# Sequence edits in an antibody Fv designed against TusC

The target was the sulfurtransferase complex subunit TusC from Methylococcales.

Target sequence: MKNFLFVLRHPPHEGMGIRESLDMVMTVAAFDQSVRVLFLDDGVFLLKLGQCTQNPNLKPTSPLFAALEIYDVEGLWVEQESLAERGLSLADLILPVQTIRREEMAFFLATADIVVAC

Starting Fv, numbered sequentially along each chain: VH: EVQLVQSGAEVKKPGESLKISCKGSGYKRTNSPIGWVRQMPGKGLEWMGDIYINQDAPTYSEKFKVQVTISADKSISTAYLQWSSLKASDTAMYYCARTTISLRLGRYIYLSYWGQGTLVTVSS VL: DIVMTQTPLSLSVTPGQPASISCRSSQSLSSPYTDTNVHWYLQKPGQSPQLLIYKVSNRASGVPDRFSGSGSGTDFTLKISRVEAEDVGVYYCSQSTLLTKTFGQGTKVEIK

The two are predicted to dock like this:
Amino acid sequence: MKNFLFVLRHPPHEGMGIRESLDMVMTVAAFDQSVRVLFLDDGVFLLKLGQCTQNPNLKPTSPLFAALEIYDVEGLWVEQESLAERGLSLADLILPVQTIRREEMAFFLATADIVVAC
Amino acid sequence: EVQLVQSGAEVKKPGESLKISCKGSGYKRTNSPIGWVRQMPGKGLEWMGDIYINQDAPTYSEKFKVQVTISADKSISTAYLQWSSLKASDTAMYYCARTTISLRLGRYIYLSYWGQGTLVTVSS
Amino acid sequence: DIVMTQTPLSLSVTPGQPASISCRSSQSLSSPYTDTNVHWYLQKPGQSPQLLIYKVSNRASGVPDRFSGSGSGTDFTLKISRVEAEDVGVYYCSQSTLLTKTFGQGTKVEIK
């Protein structure tokens, strides 16, 4: 088993929305792999309330939350400086996330076996 | 259910080496770290460091960085805490602990599962 | 490094009465851009520590609702609305980041 770290750096209008991005993540997780997801730079906008992909609601029974738990996705992560630099707070986000500081990034990346840029 | 089972109590003399272990159940599909926590007699809890077992990637508190070695054997889901030369001041209870893996509970920074502890006594 | 300072260090409580424990960090742990990773643990006599409260105010599974946590910035509080005999032990606050964790000194709670 390998740990995959997906790094999502692009906003929804430059690529896939949050649902499509997480569907790709769960495909890897379905092949018995350990998975974490990091939203970085403009990728933090994938998590913003009011985006065009607001089908997921924030209720615990959301099909998206249930699917992430079934596949044992180990966490959704956001760089706190990426939020601060874009005027976003945790309250603006549609999913519960964990934050890391930019100074922690090198260690965070080093605990992954495979880093996938999206 | 996550369980953490630690190796038994140790009685040692100063200068001896020691390696104690923490074996986790449910080792599949998890990358949450195992942490080591010291509790000196009559004292509080001190975080020593963490290890990501699958990557054998330890982190250390600055206080313990040169005093102990944290390592792992992923084939048996086991973390280790090791001293090359014990001191009397190493007499303490040593716990291993692990975080919860769940998006509902948020990030795995808090210690939700604890081993039973390993008492290490170092005396002449 | 962030220091967590608890007060009081010892507390003797009549059963059924409230108890309150303070924890102060050496720097602010609150911002609109990050989680506040302040947690509380209970170590009952002769037992391993157990998680009580995570992220300031969230009760861990199986923790009675008489336990509550609050706070922001540098000041955090654990409250027990009515202390019971099973609540005796040492309470620790903590903060954590990806790289480091620190504990307060502990507050010993005893029954009068």

Binding was never measured, and all structures and outcomes described here were computed predictions.

## 1. Light Leu98Ile

Light Leu98 in CDR-L3 was replaced by its β-branched isomer. Its contacts were unknown because the starting Fv could not be placed reliably on the target. With Leu98Ile, the binder likely ranked below the parent sequence. Its placement also remained uncertain, leaving no structural explanation, and the edit was dropped.

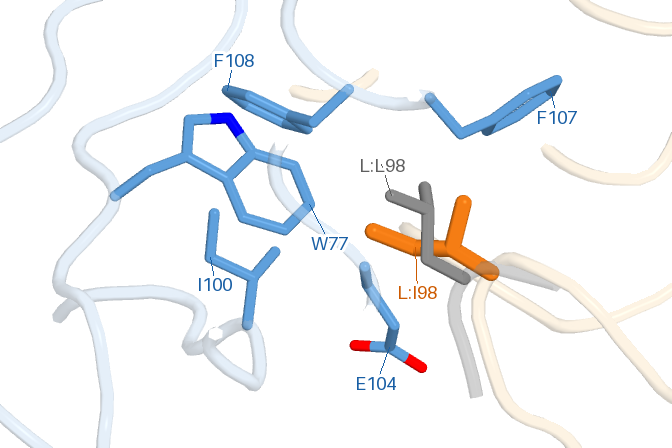
Light Leu98Ile, with the old side chain in gray, the new one in orange, and target Trp77, Glu104, Phe107 and Phe108 in blue. Each close-up shows one of several predicted models, with close polar atoms joined by dashes; the discussion ignores those that don't recur across predictions.

## 2. Heavy Tyr52Ala

This edit removed the aromatic ring of heavy Tyr52 in CDR-H2, which had no assignable partners. Upon Tyr52Ala, the complex was predicted to form less readily. No dependable binding mode emerged to explain the loss, and tyrosine was retained.

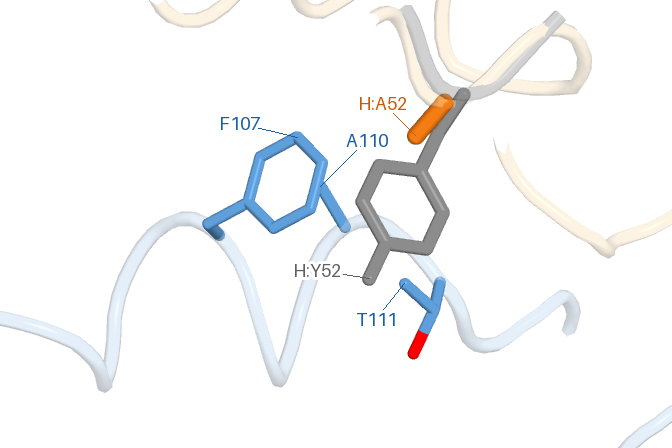
Heavy Tyr52Ala near target Phe107, Ala110 and Thr111, with the old binder superposed on the new pose.

## 3. Heavy Arg107Trp

Heavy Arg107 in CDR-H3, likewise without defined contacts, exchanged its positive charge for a bulky indole. When Arg107Trp was introduced, modelled binding weakened. The geometry was too uncertain to suggest why, and the parent sequence stood.

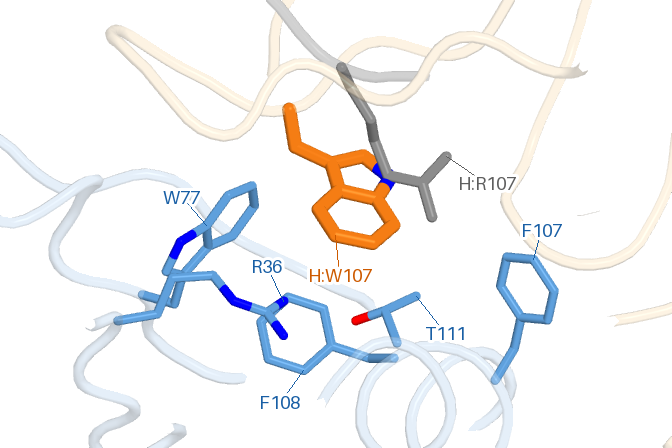
Heavy Arg107Trp near target Arg36, Trp77, Phe107 and Phe108, with the old binder superposed on the new pose.

## 4. Heavy Tyr52Phe

Heavy Tyr52, its partners still unresolved, kept its ring but lost its hydroxyl. For the Tyr52Phe variant, the predicted strength of binding shrank. No reliable contacts accounted for this, and the edit was set aside.

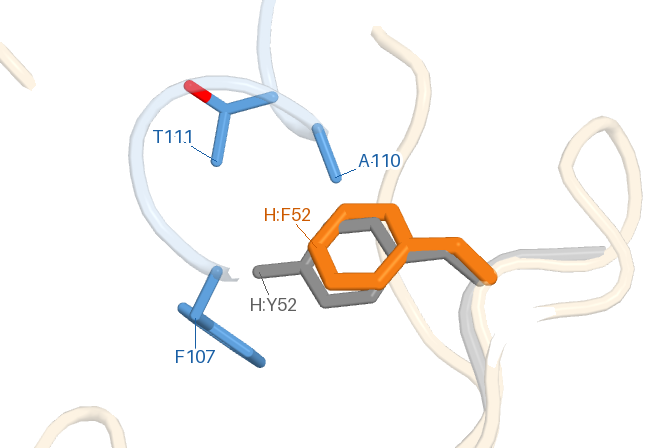
Heavy Tyr52Phe near target Phe107, Ala110 and Thr111, with the old binder superposed on the new pose.

## 5. Light Asp35Glu

Light Asp35 in CDR-L1, which had no established contacts, was lengthened by one methylene. With Asp35Glu, the binder likely ranked above the parent sequence. The Fv now adopted a well-defined position, with light Glu35 resting against target strand residue Gln98. Because the charge was unchanged, the extra reach may have been what helped. The edit was carried forward.

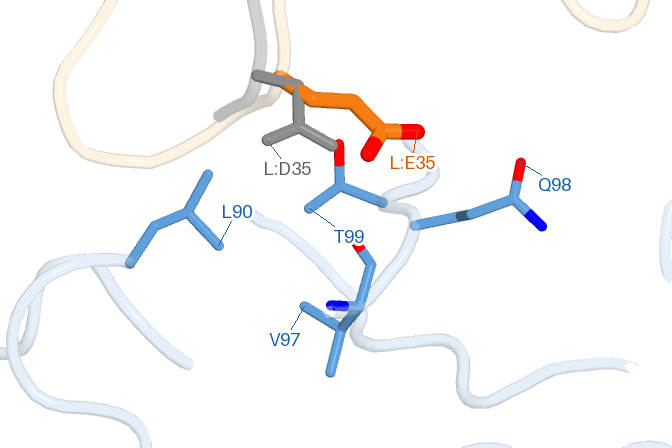
Light Asp35Glu with target Leu90, Val97, Gln98 and Thr99.

## 6. Heavy Ile101Phe

Heavy Ile101 in CDR-H3, which lay against target Glu74, became phenylalanine. Upon Ile101Phe, the complex was predicted to form far more readily. The ring covered both Glu74 and Gly75 in a target loop, although heavy Gln55 lost its hydrogen bond to the backbone of target Thr111. Glycine leaves the main chain accessible, so a broad, flat ring plausibly fitted this surface better than a branched side chain. The edit entered the parent sequence.

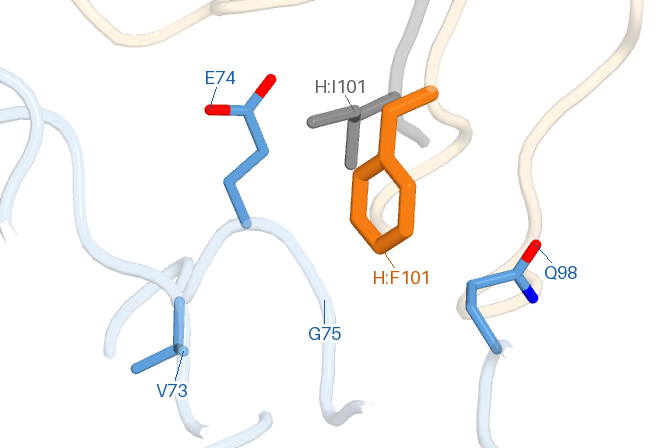
Heavy Ile101Phe with target Val73, Glu74, Gly75 and Gln98.

## 7. Heavy Ser102Arg

Heavy Ser102 in CDR-H3, which made no persistent target contact, was replaced by the long, cationic arginine. When Ser102Arg was introduced, computed binding weakened sharply. The arginine found no stable partner, and neighbouring heavy Leu103 shifted from target Asp72 to Leu68 and Glu69. The larger residue may have disturbed the loop without forming a compensating salt bridge. The variant was not adopted.

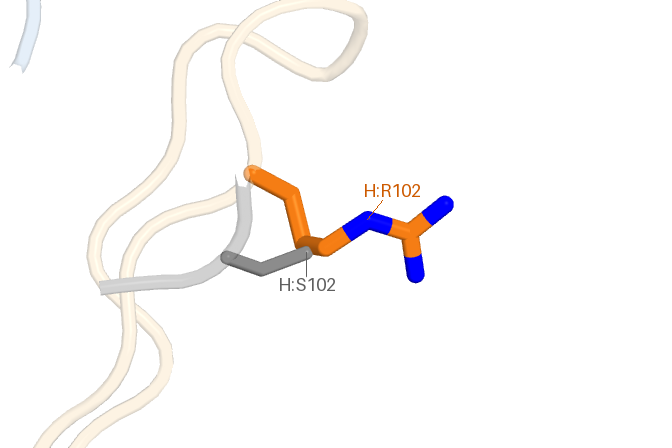
Heavy Ser102Arg, with no target residue near enough to be shown.

## 8. Light Leu98Ile

This edit was repeated in the current parent sequence, where light Leu98 contacted target Glu104, Phe107 and Phe108 and hydrogen-bonded to Glu104 through its backbone. For the Leu98Ile variant, the expected strength of binding fell. Isoleucine kept these packing partners and added target Trp77, but the hydrogen bond disappeared, as did one between the heavy Gly106 backbone and target Gln98. Heavy Gln55 regained its bond to target Thr111, and light Tyr33 reached target Ser89. Branching close to the backbone perhaps shifted the fit at a cost that these gains did not repay. Leucine was retained.

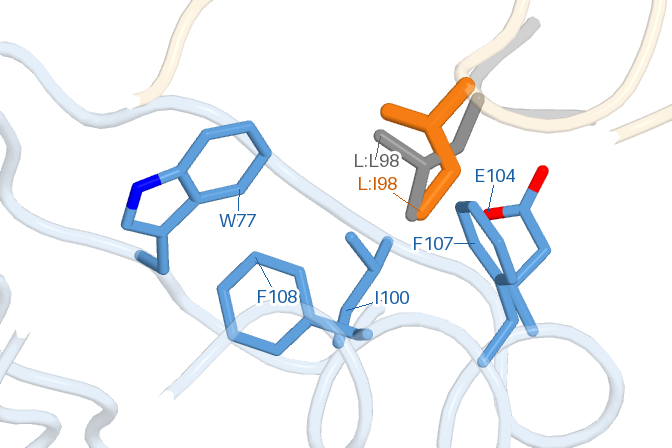
Light Leu98Ile with target Trp77, Ile100, Glu104, Phe107 and Phe108.

## 9. Heavy Ser102Arg + Leu111Lys

Two positive charges were placed in CDR-H3, at heavy Ser102 and Leu111, neither of which consistently touched the target. With Ser102Arg + Leu111Lys, the binder likely ranked above the parent sequence. Heavy Arg102 now formed salt bridges with target Asp72 and Glu74, whereas heavy Lys111 had no lasting target partner. Heavy Thr30 gained a hydrogen bond to target Glu74, and heavy Ala57 and Phe101 met target Phe107 and Trp77, respectively. Heavy Phe101, Leu103 and Gly106 lost their respective contacts with target Gly75, Asp72 and Gln98.

Since Ser102Arg alone had been strongly unfavorable in the same parent sequence, the lysine may have acted indirectly, reshaping the loop so that arginine reached the acidic patch. Leu111Lys was not examined alone, and both edits were carried forward.

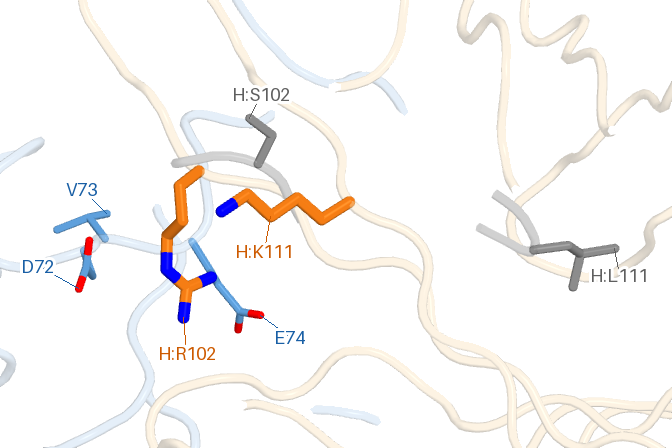
Heavy Ser102Arg + Leu111Lys with target Asp72, Val73 and Glu74.

## 10. Heavy Tyr52Phe + Arg104Lys

These edits replaced heavy Tyr52, which lay against target Phe107 and Thr111, and heavy Arg104 in CDR-H3, which formed a salt bridge with target Asp72. Upon Tyr52Phe + Arg104Lys, the modelled complex formed about as readily. Phenylalanine preserved both contacts, while lysine lost the bridge and only grazed target Glu69. The ring seemed sufficient here, unlike in the starting Fv, and heavy Arg102 may have made a further bridge to Asp72 dispensable. The edits' effects could not be separated, and neither was kept.

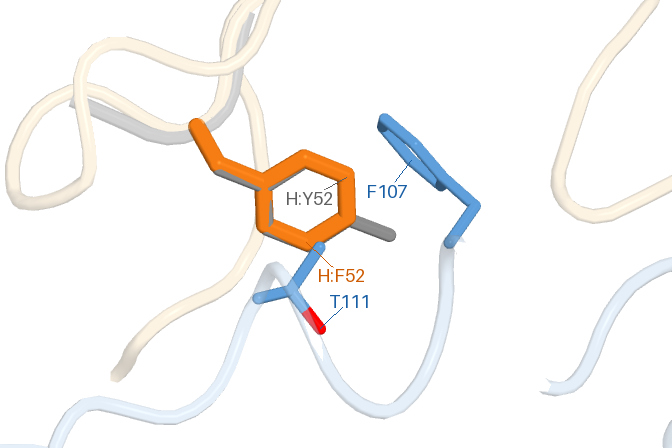
Heavy Tyr52Phe with target Phe107 and Thr111.

## 11. Heavy Arg102Lys

Heavy Arg102, paired with target Asp72 and Glu74, became lysine. When Arg102Lys was introduced, predicted binding stayed about the same. Lysine retained the packing and salt bridge with Asp72 but not the bridge to Glu74, suggesting that a cation reaching Asp72 was enough. Arginine remained in the parent sequence.

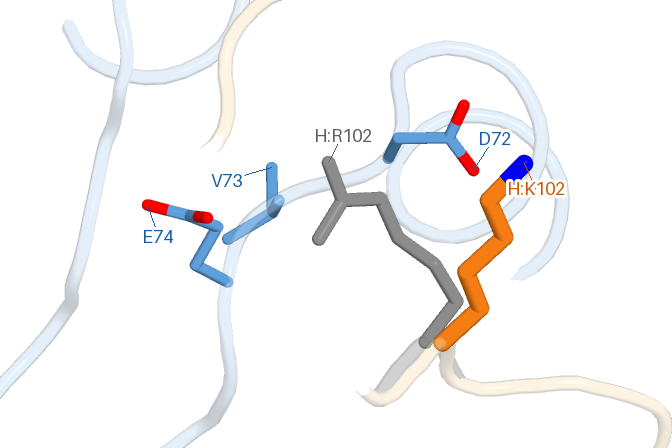
Heavy Arg102Lys with target Asp72, Val73 and Glu74.

## 12. Heavy Thr30Leu

Heavy Thr30 in CDR-H1, hydrogen-bonded to target Glu74, became a nonpolar leucine. For the Thr30Leu variant, the computed strength of binding persisted. Leucine settled instead against target Met1, Asn3 and Ser34. Heavy Arg29 gave up its salt bridge with target Asp32 and touched Glu74, while heavy Asn31 traded packing against target Asn3 for hydrogen bonds to Asn3 and Ser34. Gains and losses apparently balanced, and threonine was kept.

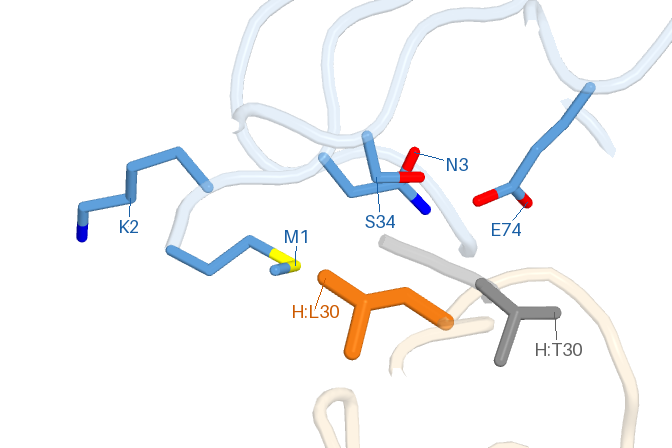
Heavy Thr30Leu with target Met1, Asn3, Ser34 and Glu74.

## 13. Heavy Asn54Leu

Heavy Asn54 in CDR-H2, in marginal contact with target Met1 and Asp113, became leucine. With Asn54Leu, the binder likely ranked alongside the parent sequence. Leucine lay against target Met1 and Lys2, and heavy Arg29 also reached Met1. Chain termini are often mobile, which may explain why this packing added little. The edit was not retained.

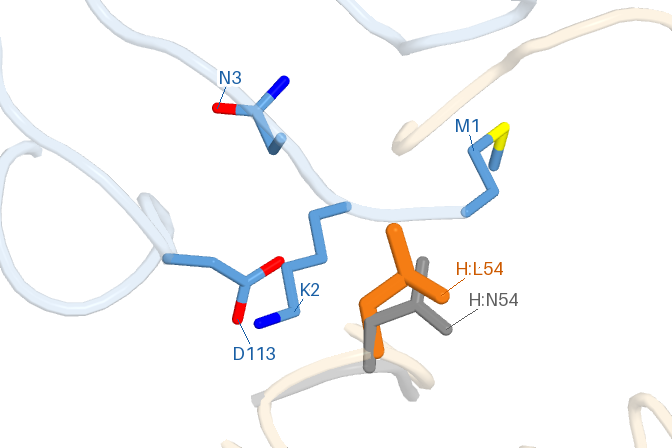
Heavy Asn54Leu with target Met1, Lys2, Asn3 and Asp113.

## 14. Heavy Leu103Asp

Heavy Leu103 in CDR-H3, which rested on target helix residue Glu69, became aspartate. Upon Leu103Asp, the complex was predicted to form far less readily. The Fv could no longer be placed reliably. Repulsion from target Glu69 and Asp72, together with lost nonpolar packing, was a plausible cause, and the edit was discarded.

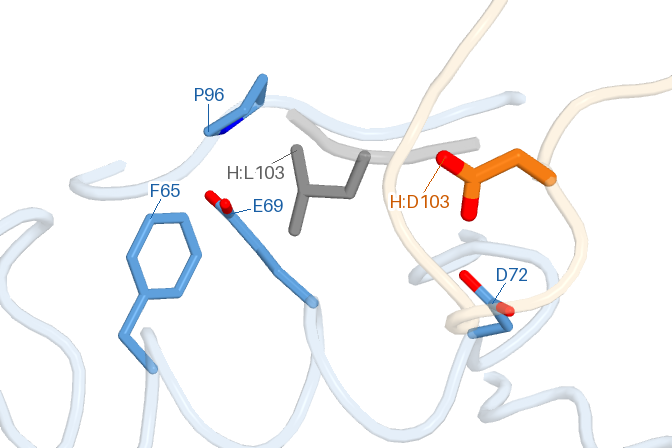
Heavy Leu103Asp near target Phe65, Glu69, Asp72 and Pro96, with the variant superposed on the earlier design's pose.

## Final design and target preferences

Variant 9 was the best overall and was predicted to bind far better than the starting Fv. It carried light Asp35Glu and heavy Ile101Phe + Ser102Arg + Leu111Lys.

Final sequence: VH: EVQLVQSGAEVKKPGESLKISCKGSGYKRTNSPIGWVRQMPGKGLEWMGDIYINQDAPTYSEKFKVQVTISADKSISTAYLQWSSLKASDTAMYYCARTTFRLRLGRYIYKSYWGQGTLVTVSS VL: DIVMTQTPLSLSVTPGQPASISCRSSQSLSSPYTETNVHWYLQKPGQSPQLLIYKVSNRASGVPDRFSGSGSGTDFTLKISRVEAEDVGVYYCSQSTLLTKTFGQGTKVEIK

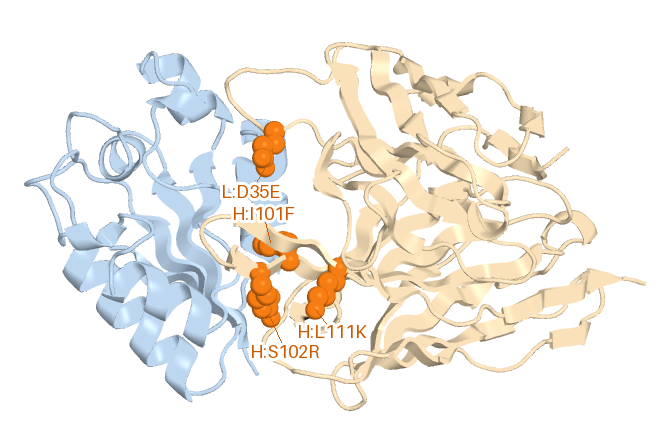
The final complex, with the target in pale blue, the binder in pale orange and side chains that differ from the start as orange spheres.

The predictions favored a CDR-H3 that met the acidic stretch of target Glu69, Asp72 and Glu74 with both nonpolar and cationic side chains. This meant an aromatic ring at heavy 101, leucine at heavy 103, and arginine or lysine at heavy 102, where a cation was favorable only alongside heavy Lys111. Heavy Arg29 and Arg104 also paired with target Asp72.

The target helix bearing Glu104, Phe107, Phe108 and Thr111 was matched by largely hydrophobic residues, notably light Leu98 and Leu99 and the ring of heavy Tyr52. Heavy Tyr108 and Tyr110 and light Lys55 engaged target Gln98, while light Tyr33 covered the region around target Leu83. Glutamate was preferred to aspartate at light 35, although it was not among the final interface contacts.

The predictions argued against an acid at heavy 103 and β-branched isoleucine at light 98 and, in the starting Fv, against trimming heavy Tyr52 or placing tryptophan at heavy 107. Extra hydrophobic contact with the target's N-terminus brought no expected gain.